# Reading the mutations of a minibinder against a DUF1257 protein

The target is a bacterial DUF1257 domain-containing protein.

Target sequence: MSHFTTIKTQIKDVAALRSAITELGLELLPNTTARGYVSQTMKGDYVVRLKGPYDIAVNRQPDGTFGLTTDWWDGHVAQEVGPNFGRLLQLYGVHKATAEARKKGMSVQRKPQPNGSIKLVLATL

Starting minibinder sequence: MIKIKVDGEFVKVKKVPYPDGGYALYNEETGELFQFLSSDNEIDLPKYFITTKGEKIWVVDVKMDDEDDLVIDFANLN

Modelled complex:
Amino acid sequence: MSHFTTIKTQIKDVAALRSAITELGLELLPNTTARGYVSQTMKGDYVVRLKGPYDIAVNRQPDGTFGLTTDWWDGHVAQEVGPNFGRLLQLYGVHKATAEARKKGMSVQRKPQPNGSIKLVLATL
Amino acid sequence: MIKIKVDGEFVKVKKVPYPDGGYALYNEETGELFQFLSSDNEIDLPKYFITTKGEKIWVVDVKMDDEDDLVIDFANLN
Repeated sequence: MSHFTTIKTQIKDVAALRSAITELGLELLPNTTARGYVSQTMKGDYVVRLKGPYDIAVNRQPDGTFGLTTDWWDGHVAQEVGPNFGRLLQLYGVHKATAEARKKGMSVQRKPQPNGSIKLVLATL
Repeated sequence: MIKIKVDGEFVKVKKVPYPDGGYALYNEETGELFQFLSSDNEIDLPKYFITTKGEKIWVVDVKMDDEDDLVIDFANLN
């Protein structure tokens, strides 16, 4: 019995994904297997190695975006990356927006907020 | 400025001053709140917005477009 669930994302930028994963204190490993419930495994183009018992498999979809596959059992994954990958995707967006702004001669400063939002302050360099 | 996409489509956005300072971005057609902003150059990036039916619609992408506008893409992940 498999507990793996796949969520389709809009992720295309592996560098921004790696930066988000690194900020969470985690590793993004290439071409390996993700751990699942009852020793189930799944191959990923990348794997996010989590501190808990289950990992995230990152696989390219036909449209060029990445799908994220993981086992949500008992809240282990959600504790590390947020429900529905919410924290991971928020940080991915921050890193992607920062890189794109810098290409346009802008800076992005960030200020975490008590409600869990991230305030982005944009300025021309 | 900020542009909003929901499930891949741009939506019309209304900017409304909030009573206690700052302003909010609403979907002009649905009245759904996307986020609260403290100023024109300071953007609060939420994890999601909540629809009128109580569903969470999550941030899935953020980018700068050719007009130097910040584009926030929300999507239903279920």

Every structure and every effect on binding described here is a computational prediction, not a measurement.

## P46T/D61Y

The binder's Pro46 sits in a loop, grazing target Gln90 and Ser117, while its Asp61, on strand 7, rests against target Gln10 and forms a salt bridge with Lys96. Is complex formation favoured or disfavoured by P46T/D61Y?

Disfavoured, by prediction, so the starting design remains the running best. The mutant cannot be placed reliably on the target. Tyrosine lacks the charge for the salt bridge and threonine may loosen the loop, so either could be responsible.

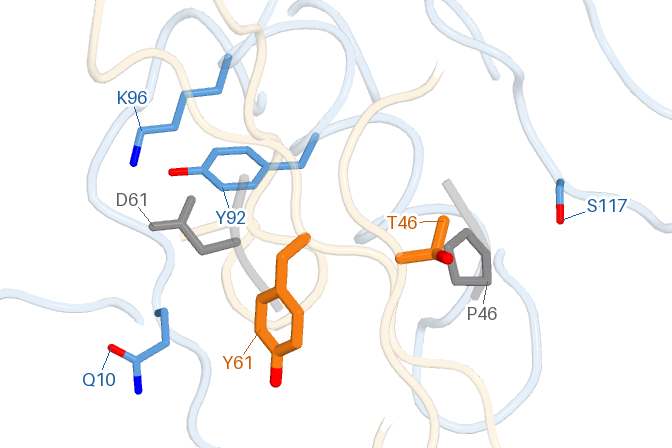
D61Y and P46T overlaid on the earlier pose, with old side chains in gray, new ones in orange, and target Gln10, Tyr92, Lys96 and Ser117 in blue. Throughout, dashed lines are the polar contacts of just the one model drawn; the text follows the consensus of the predictions, so the two can differ.

## I4L/W58P

Binder Ile4 has no lasting contact with the target, whereas Trp58, on strand 7, lies across target Pro83, Asn84 and Gly86. If I4L/W58P were built, would it beat the running best?

Probably not; it is predicted to fall short, and its position on the target is uncertain. W58P is the likelier cause, since proline removes a broad aromatic surface and tends to disrupt strands.

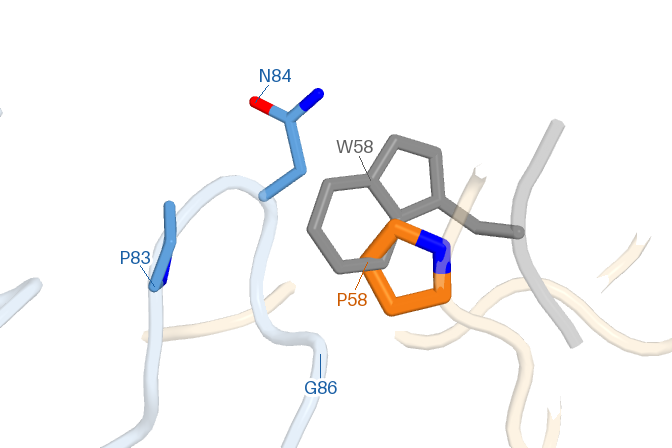
W58P overlaid on the earlier pose, beside target Pro83, Asn84 and Gly86.

## D44V/L70W/A75Q

On binder strand 5, Asp44 leans against target Lys119. On strand 8, Leu70 only brushes target Ala97, and binder Ala75 makes no steady contact. Should D44V/L70W/A75Q bind worse than the running best?

No, it is predicted to bind far better, and it becomes the running best. Val44 still meets Lys119, Trp70 spreads over target Ala97, Glu100, Ala101 and Leu122, and Gln75 hydrogen-bonds to target Gln10 and the Lys8 backbone. Binder Leu45 gains contact with target Leu120, although binder Ser38 and Asp65 lose hydrogen bonds. The indole plausibly fills space between a target helix and strand, and valine suits a strand, but the credit cannot be divided.

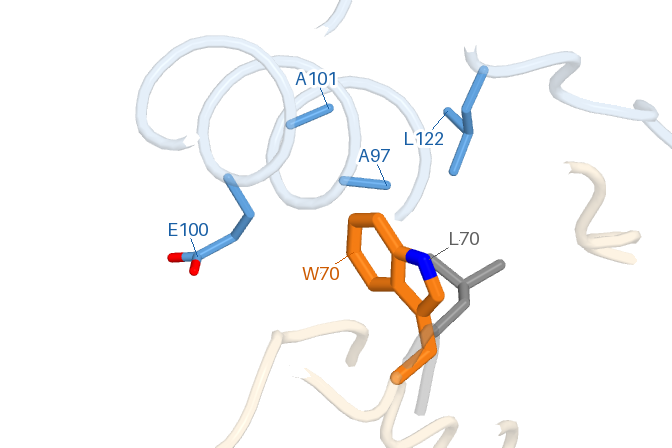
L70W with target Ala97, Glu100, Ala101 and Leu122.

## E42K/D61N

Binder Glu42 touches target Val121 and forms a salt bridge with Lys119, while binder Asp61 pairs with target Lys96. Does E42K/D61N affect binding?

It seems to: predicted binding weakens greatly. Lys42 keeps only the Val121 contact, Asn61 just skims target Tyr92 and Lys96, and binder Gln75 loses its hydrogen bond to target Gln10. Both salt bridges vanish, suggesting that at least one of these target lysines needs an acidic partner.

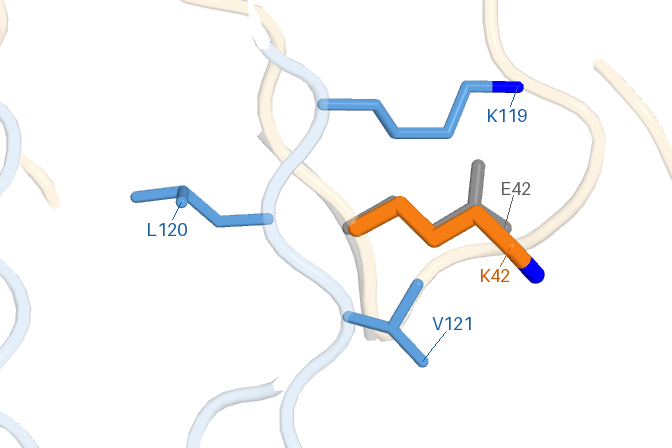
E42K with target Lys119, Leu120 and Val121.

## L45I/K47E/V60K

Binder Leu45 nestles against target Gly93, Val94 and Leu120, with backbone hydrogen bonds to Gln90 and Ile118. Binder Lys47 lies along target Arg87 and Gln90, and binder Val60 meets target Gln10. With L45I/K47E/V60K, would the complex be more or less stable?

Much less stable, according to the prediction, with no dependable binding arrangement. Isoleucine branches nearer the backbone and may fit the leucine's space poorly, though either change of charge could also contribute.

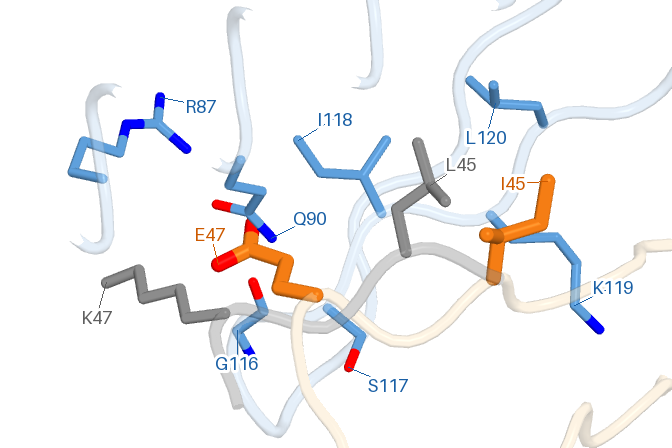
L45I and K47E overlaid on the earlier pose, near target Arg87, Gln90, Ile118 and Leu120.

## W70H/L77M

Binder Trp70 covers target Ala97, Glu100, Ala101 and Leu122, and the binder's loop residue Leu77 touches target Ile7 and Asn84. Does W70H/L77M favour or disfavour complex formation?

It strongly disfavours it in the prediction, which offers no trustworthy contacts to inspect. A smaller, more polar histidine probably covers this largely nonpolar patch poorly, but a cost from the flexible methionine cannot be excluded.

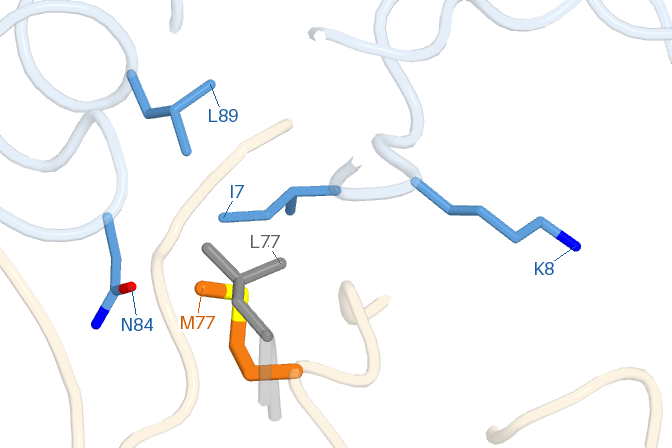
L77M with target Ile7, Lys8, Asn84 and Leu89.

## I43E/V60R/W70L

Binder Ile43, on strand 5, lies against target Leu120 and pairs with its backbone. Binder Val60 meets target Gln10, and binder Trp70 occupies the patch around target Ala97. Would I43E/V60R/W70L outdo the running best?

Probably not; it is expected to fall far short, and no convincing complex emerges. Two nonpolar contact residues become charged while a third shrinks, so lost hydrophobic packing is a reasonable explanation.

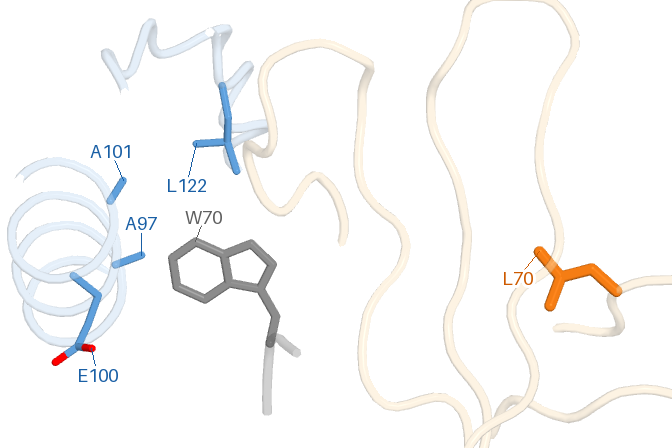
W70L overlaid on the earlier pose, facing target Ala97, Glu100, Ala101 and Leu122.

## V44Y/W58T/L77M

Binder Val44 touches target Lys119, binder Trp58 covers target Pro83, Asn84 and Gly86, and binder Leu77 meets target Ile7 and Asn84. Should we expect V44Y/W58T/L77M to bind worse than the running best?

Yes, it is predicted to be worse. Tyr44 adds hydrogen bonds to target Asn115 and Ser117, and Met77 keeps the leucine's partners. However, Thr58 trades the tryptophan's contacts for target Leu89, and binder Gln75 loses its bond to target Gln10. The added hydrogen bonds apparently do not repay such losses.

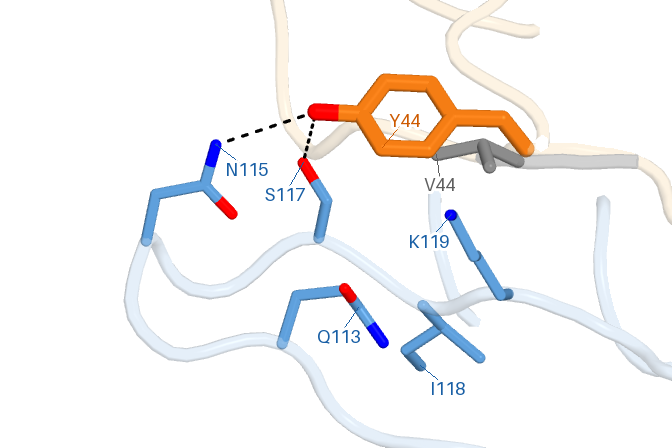
V44Y with target Gln113, Asn115, Ser117, Ile118 and Lys119.

## V44D/P46A

Binder Val44 rests on target Lys119, and nearby binder Pro46 lightly touches target Gln90 and Ser117. Does V44D/P46A make a difference to binding?

Apparently so: modelled binding weakens. Asp44 stays against Lys119, without a salt bridge, and hydrogen-bonds to Ser117, while Ala46 remains marginal. Farther away, binder Trp58 loses contact with target Pro83 and Gly86. Valine and proline may hold this stretch of backbone in a more suitable shape.

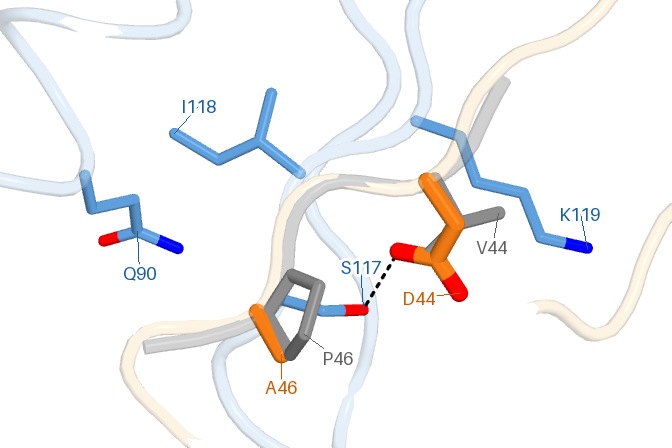
V44D and P46A with target Gln90, Ser117, Ile118 and Lys119.

## I43V/W70L/Q75A

Binder Ile43 pairs with target Leu120, binder Trp70 bridges the target's Ala97 region and Leu122, and binder Gln75 bonds to target Lys8 and Gln10. Would I43V/W70L/Q75A make the complex more or less stable?

Less stable, as computed. Val43 preserves the isoleucine's contacts, but Leu70 scarcely reaches Ala97 and Ala75 loses the hydrogen bonds, which points to positions 70 and 75. Since this mutant still docks with Leu70, the larger drop with I43E/V60R/W70L probably involves its added charges.

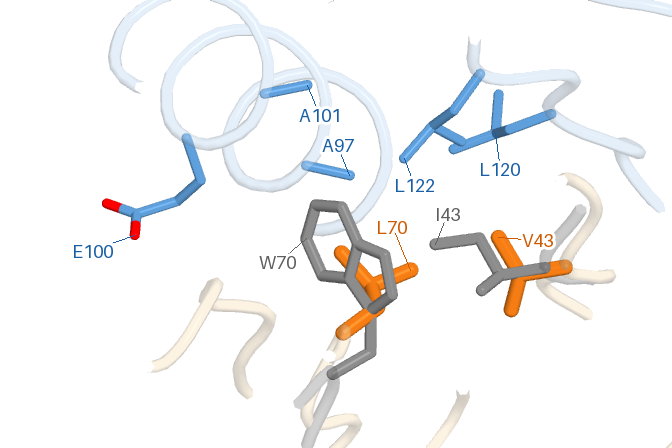
I43V and W70L with target Ala97, Glu100, Ala101, Leu120 and Leu122.

## F36E/D73E

Phe36, on binder strand 4, only grazes target Lys119, and Asp73, on binder strand 8, does the same to target Gln10. Is complex formation helped or hindered by F36E/D73E?

Helped, the prediction says, and both mutations join the running best. The glutamates touch the same partners just as faintly, so contacts do not explain the gain. Longer-range attraction between Glu36 and Lys119 is one possibility.

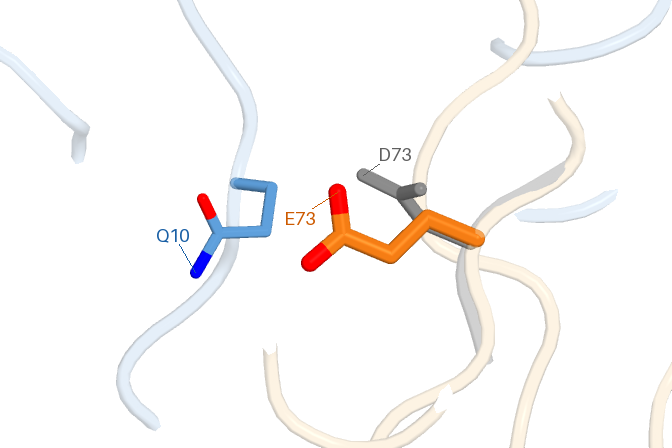
D73E with target Gln10.

## V59L/N78D

Binder Val59, on strand 7, brushes target Leu89, and the binder's terminal Asn78 hydrogen-bonds to target Asn84. If built, would V59L/N78D beat the running best?

Most likely, yes: predicted binding improves, and this mutant becomes the running best. Leu59 lightly touches target Leu89 and Gln90, Asp78 retains the hydrogen bond, and binder Leu77 settles against Asn84. Meanwhile, binder Leu45 and Met64 give up some contact. These small shifts leave the reason unclear.

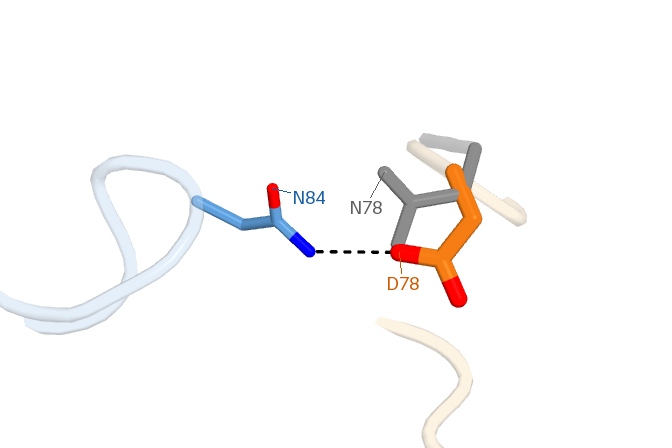
N78D with target Asn84.

## N41D/W58Y

Binder Asn41, in a loop, pairs backbone to backbone with target Leu122, while binder Trp58 lies over target Pro83, Asn84 and Gly86. Should N41D/W58Y bind worse than the running best?

No, it is predicted to bind about the same, and the running best stays. Asp41 keeps the backbone bond, which needs no particular side chain. Tyr58 loses Pro83 but still covers Asn84 and Gly86, suggesting that another aromatic ring can serve here.

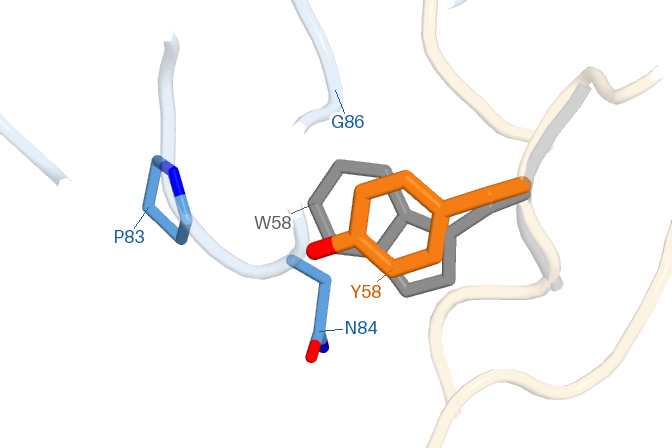
W58Y with target Pro83, Asn84 and Gly86.

## W58M/L59K

Binder Trp58 covers that same patch, and its neighbour Leu59 skims target Leu89 and Gln90. Does W58M/L59K alter binding?

It appears to: computed binding weakens sharply. Met58 leaves the patch for Leu89, which Lys59 hardly reaches. Binder Lys47 loses target Gly86 and Arg87, and binder Asp78 loses its bond to target Asn84. Like threonine, methionine may be a poor substitute for a flat ring, and the charge at position 59 may add to the cost.

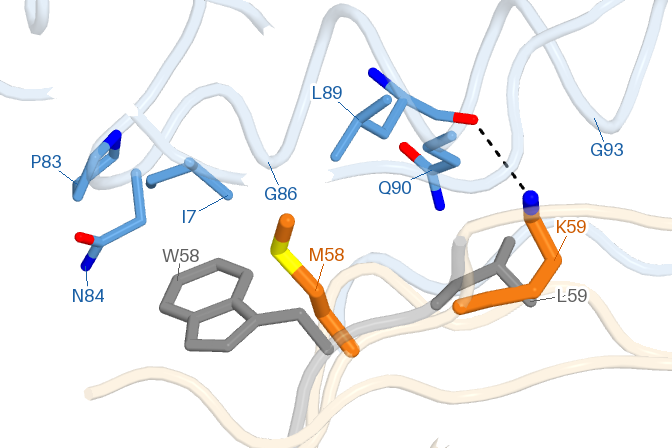
W58M and L59K with target Pro83, Asn84, Gly86, Leu89 and Gln90.

## K47E/T52S/M64L

Binder Lys47 lies along target Gly86, Arg87 and Gln90. The binder's Thr52 has no steady partner, and its Met64, on strand 7, touches target Glu100 and Lys104. Would K47E/T52S/M64L leave the complex more or less stable?

About equally stable, by prediction, so these mutations are not carried forward. Glu47 and Leu64 keep the same partners, Leu64 adds a backbone hydrogen bond to Glu100, and Ser52 stays out of contact. Position 47 seems to accept either charge, which shifts suspicion in L45I/K47E/V60K toward the other two mutations.

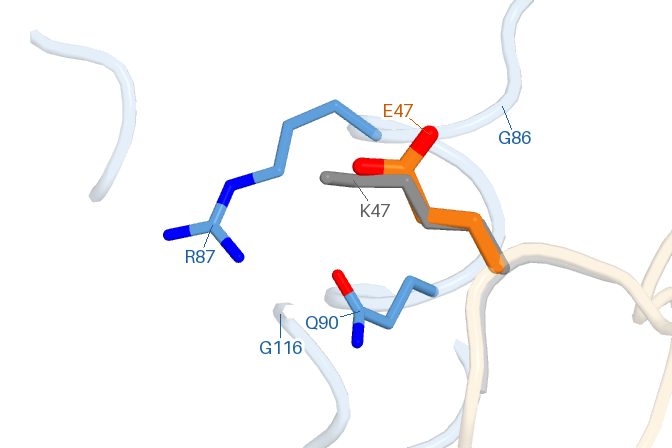
K47E with target Gly86, Arg87, Gln90 and Gly116.

## L45E/P46A/Q75A

Binder Leu45 sits against target Val94 and Leu120, binder Pro46 grazes target Gln90 and Ser117, and binder Gln75 bonds to target Lys8 and Gln10. Is complex formation favoured or disfavoured by L45E/P46A/Q75A?

Heavily disfavoured in the prediction, with no reliable placement of the binder. P46A and Q75A each appear in earlier mutants that still dock, so burying a charge at position 45 is the leading suspect, although the effects may add up.

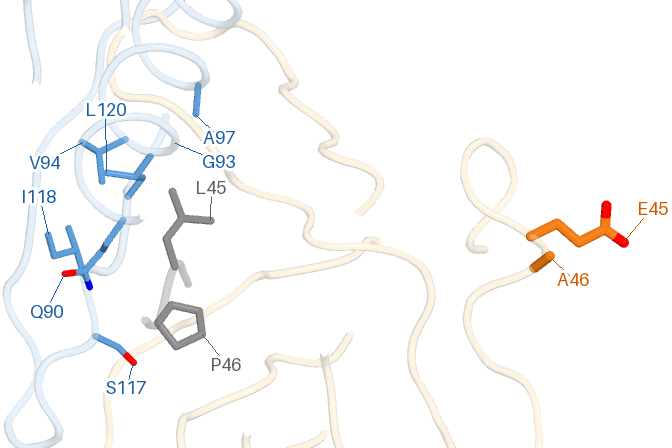
L45E and P46A overlaid on the earlier pose, near target Gln90, Val94, Ser117, Ile118 and Leu120.

## What this target wants from a binder

The best design overall carries F36E/D44V/V59L/L70W/D73E/A75Q/N78D. Its interface is modelled with confidence, and it is predicted to bind far better than the starting design.

Final sequence: MIKIKVDGEFVKVKKVPYPDGGYALYNEETGELFQELSSDNEIVLPKYFITTKGEKIWLVDVKMDDEDDWVIEFQNLD

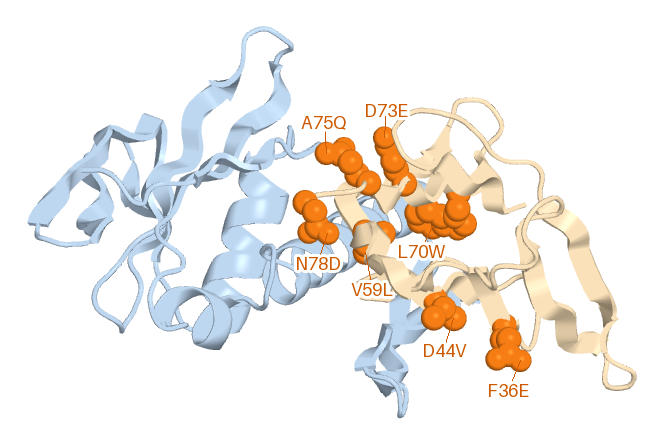
The whole final complex, with the target in pale blue, the binder in pale orange, and side chains that differ from the start as orange spheres.

The predictions favour a binder whose residues 41, 43 and 45 pair their backbones with target Leu122, Leu120 and Ile118. Along this stretch, they prefer nonpolar side chains at 43 and 44, leucine at 45 and probably proline at 46. They also favour tryptophan at binder position 70, between the target's helix and Leu122, and an aromatic ring at binder position 58, over target Asn84 and Gly86.

Around this packing, the binder's acidic Glu42, Asp61 and Asp68 meet target Lys119, Lys96 and Lys104. Binder Gln75 supplies hydrogen bonds to target Lys8 and Gln10, and binder Asp78 bonds to target Asn84. The binder's side chains at 41, 47, 52 and 64 appear more forgiving.

Because every mutant combines mutations, advice about single positions remains an inference. With that caution, the predictions argue against shrinking Trp70, removing the ring at 58, giving up the acids at 42 and 61, or putting charges at binder positions 43, 45, 59 and 60.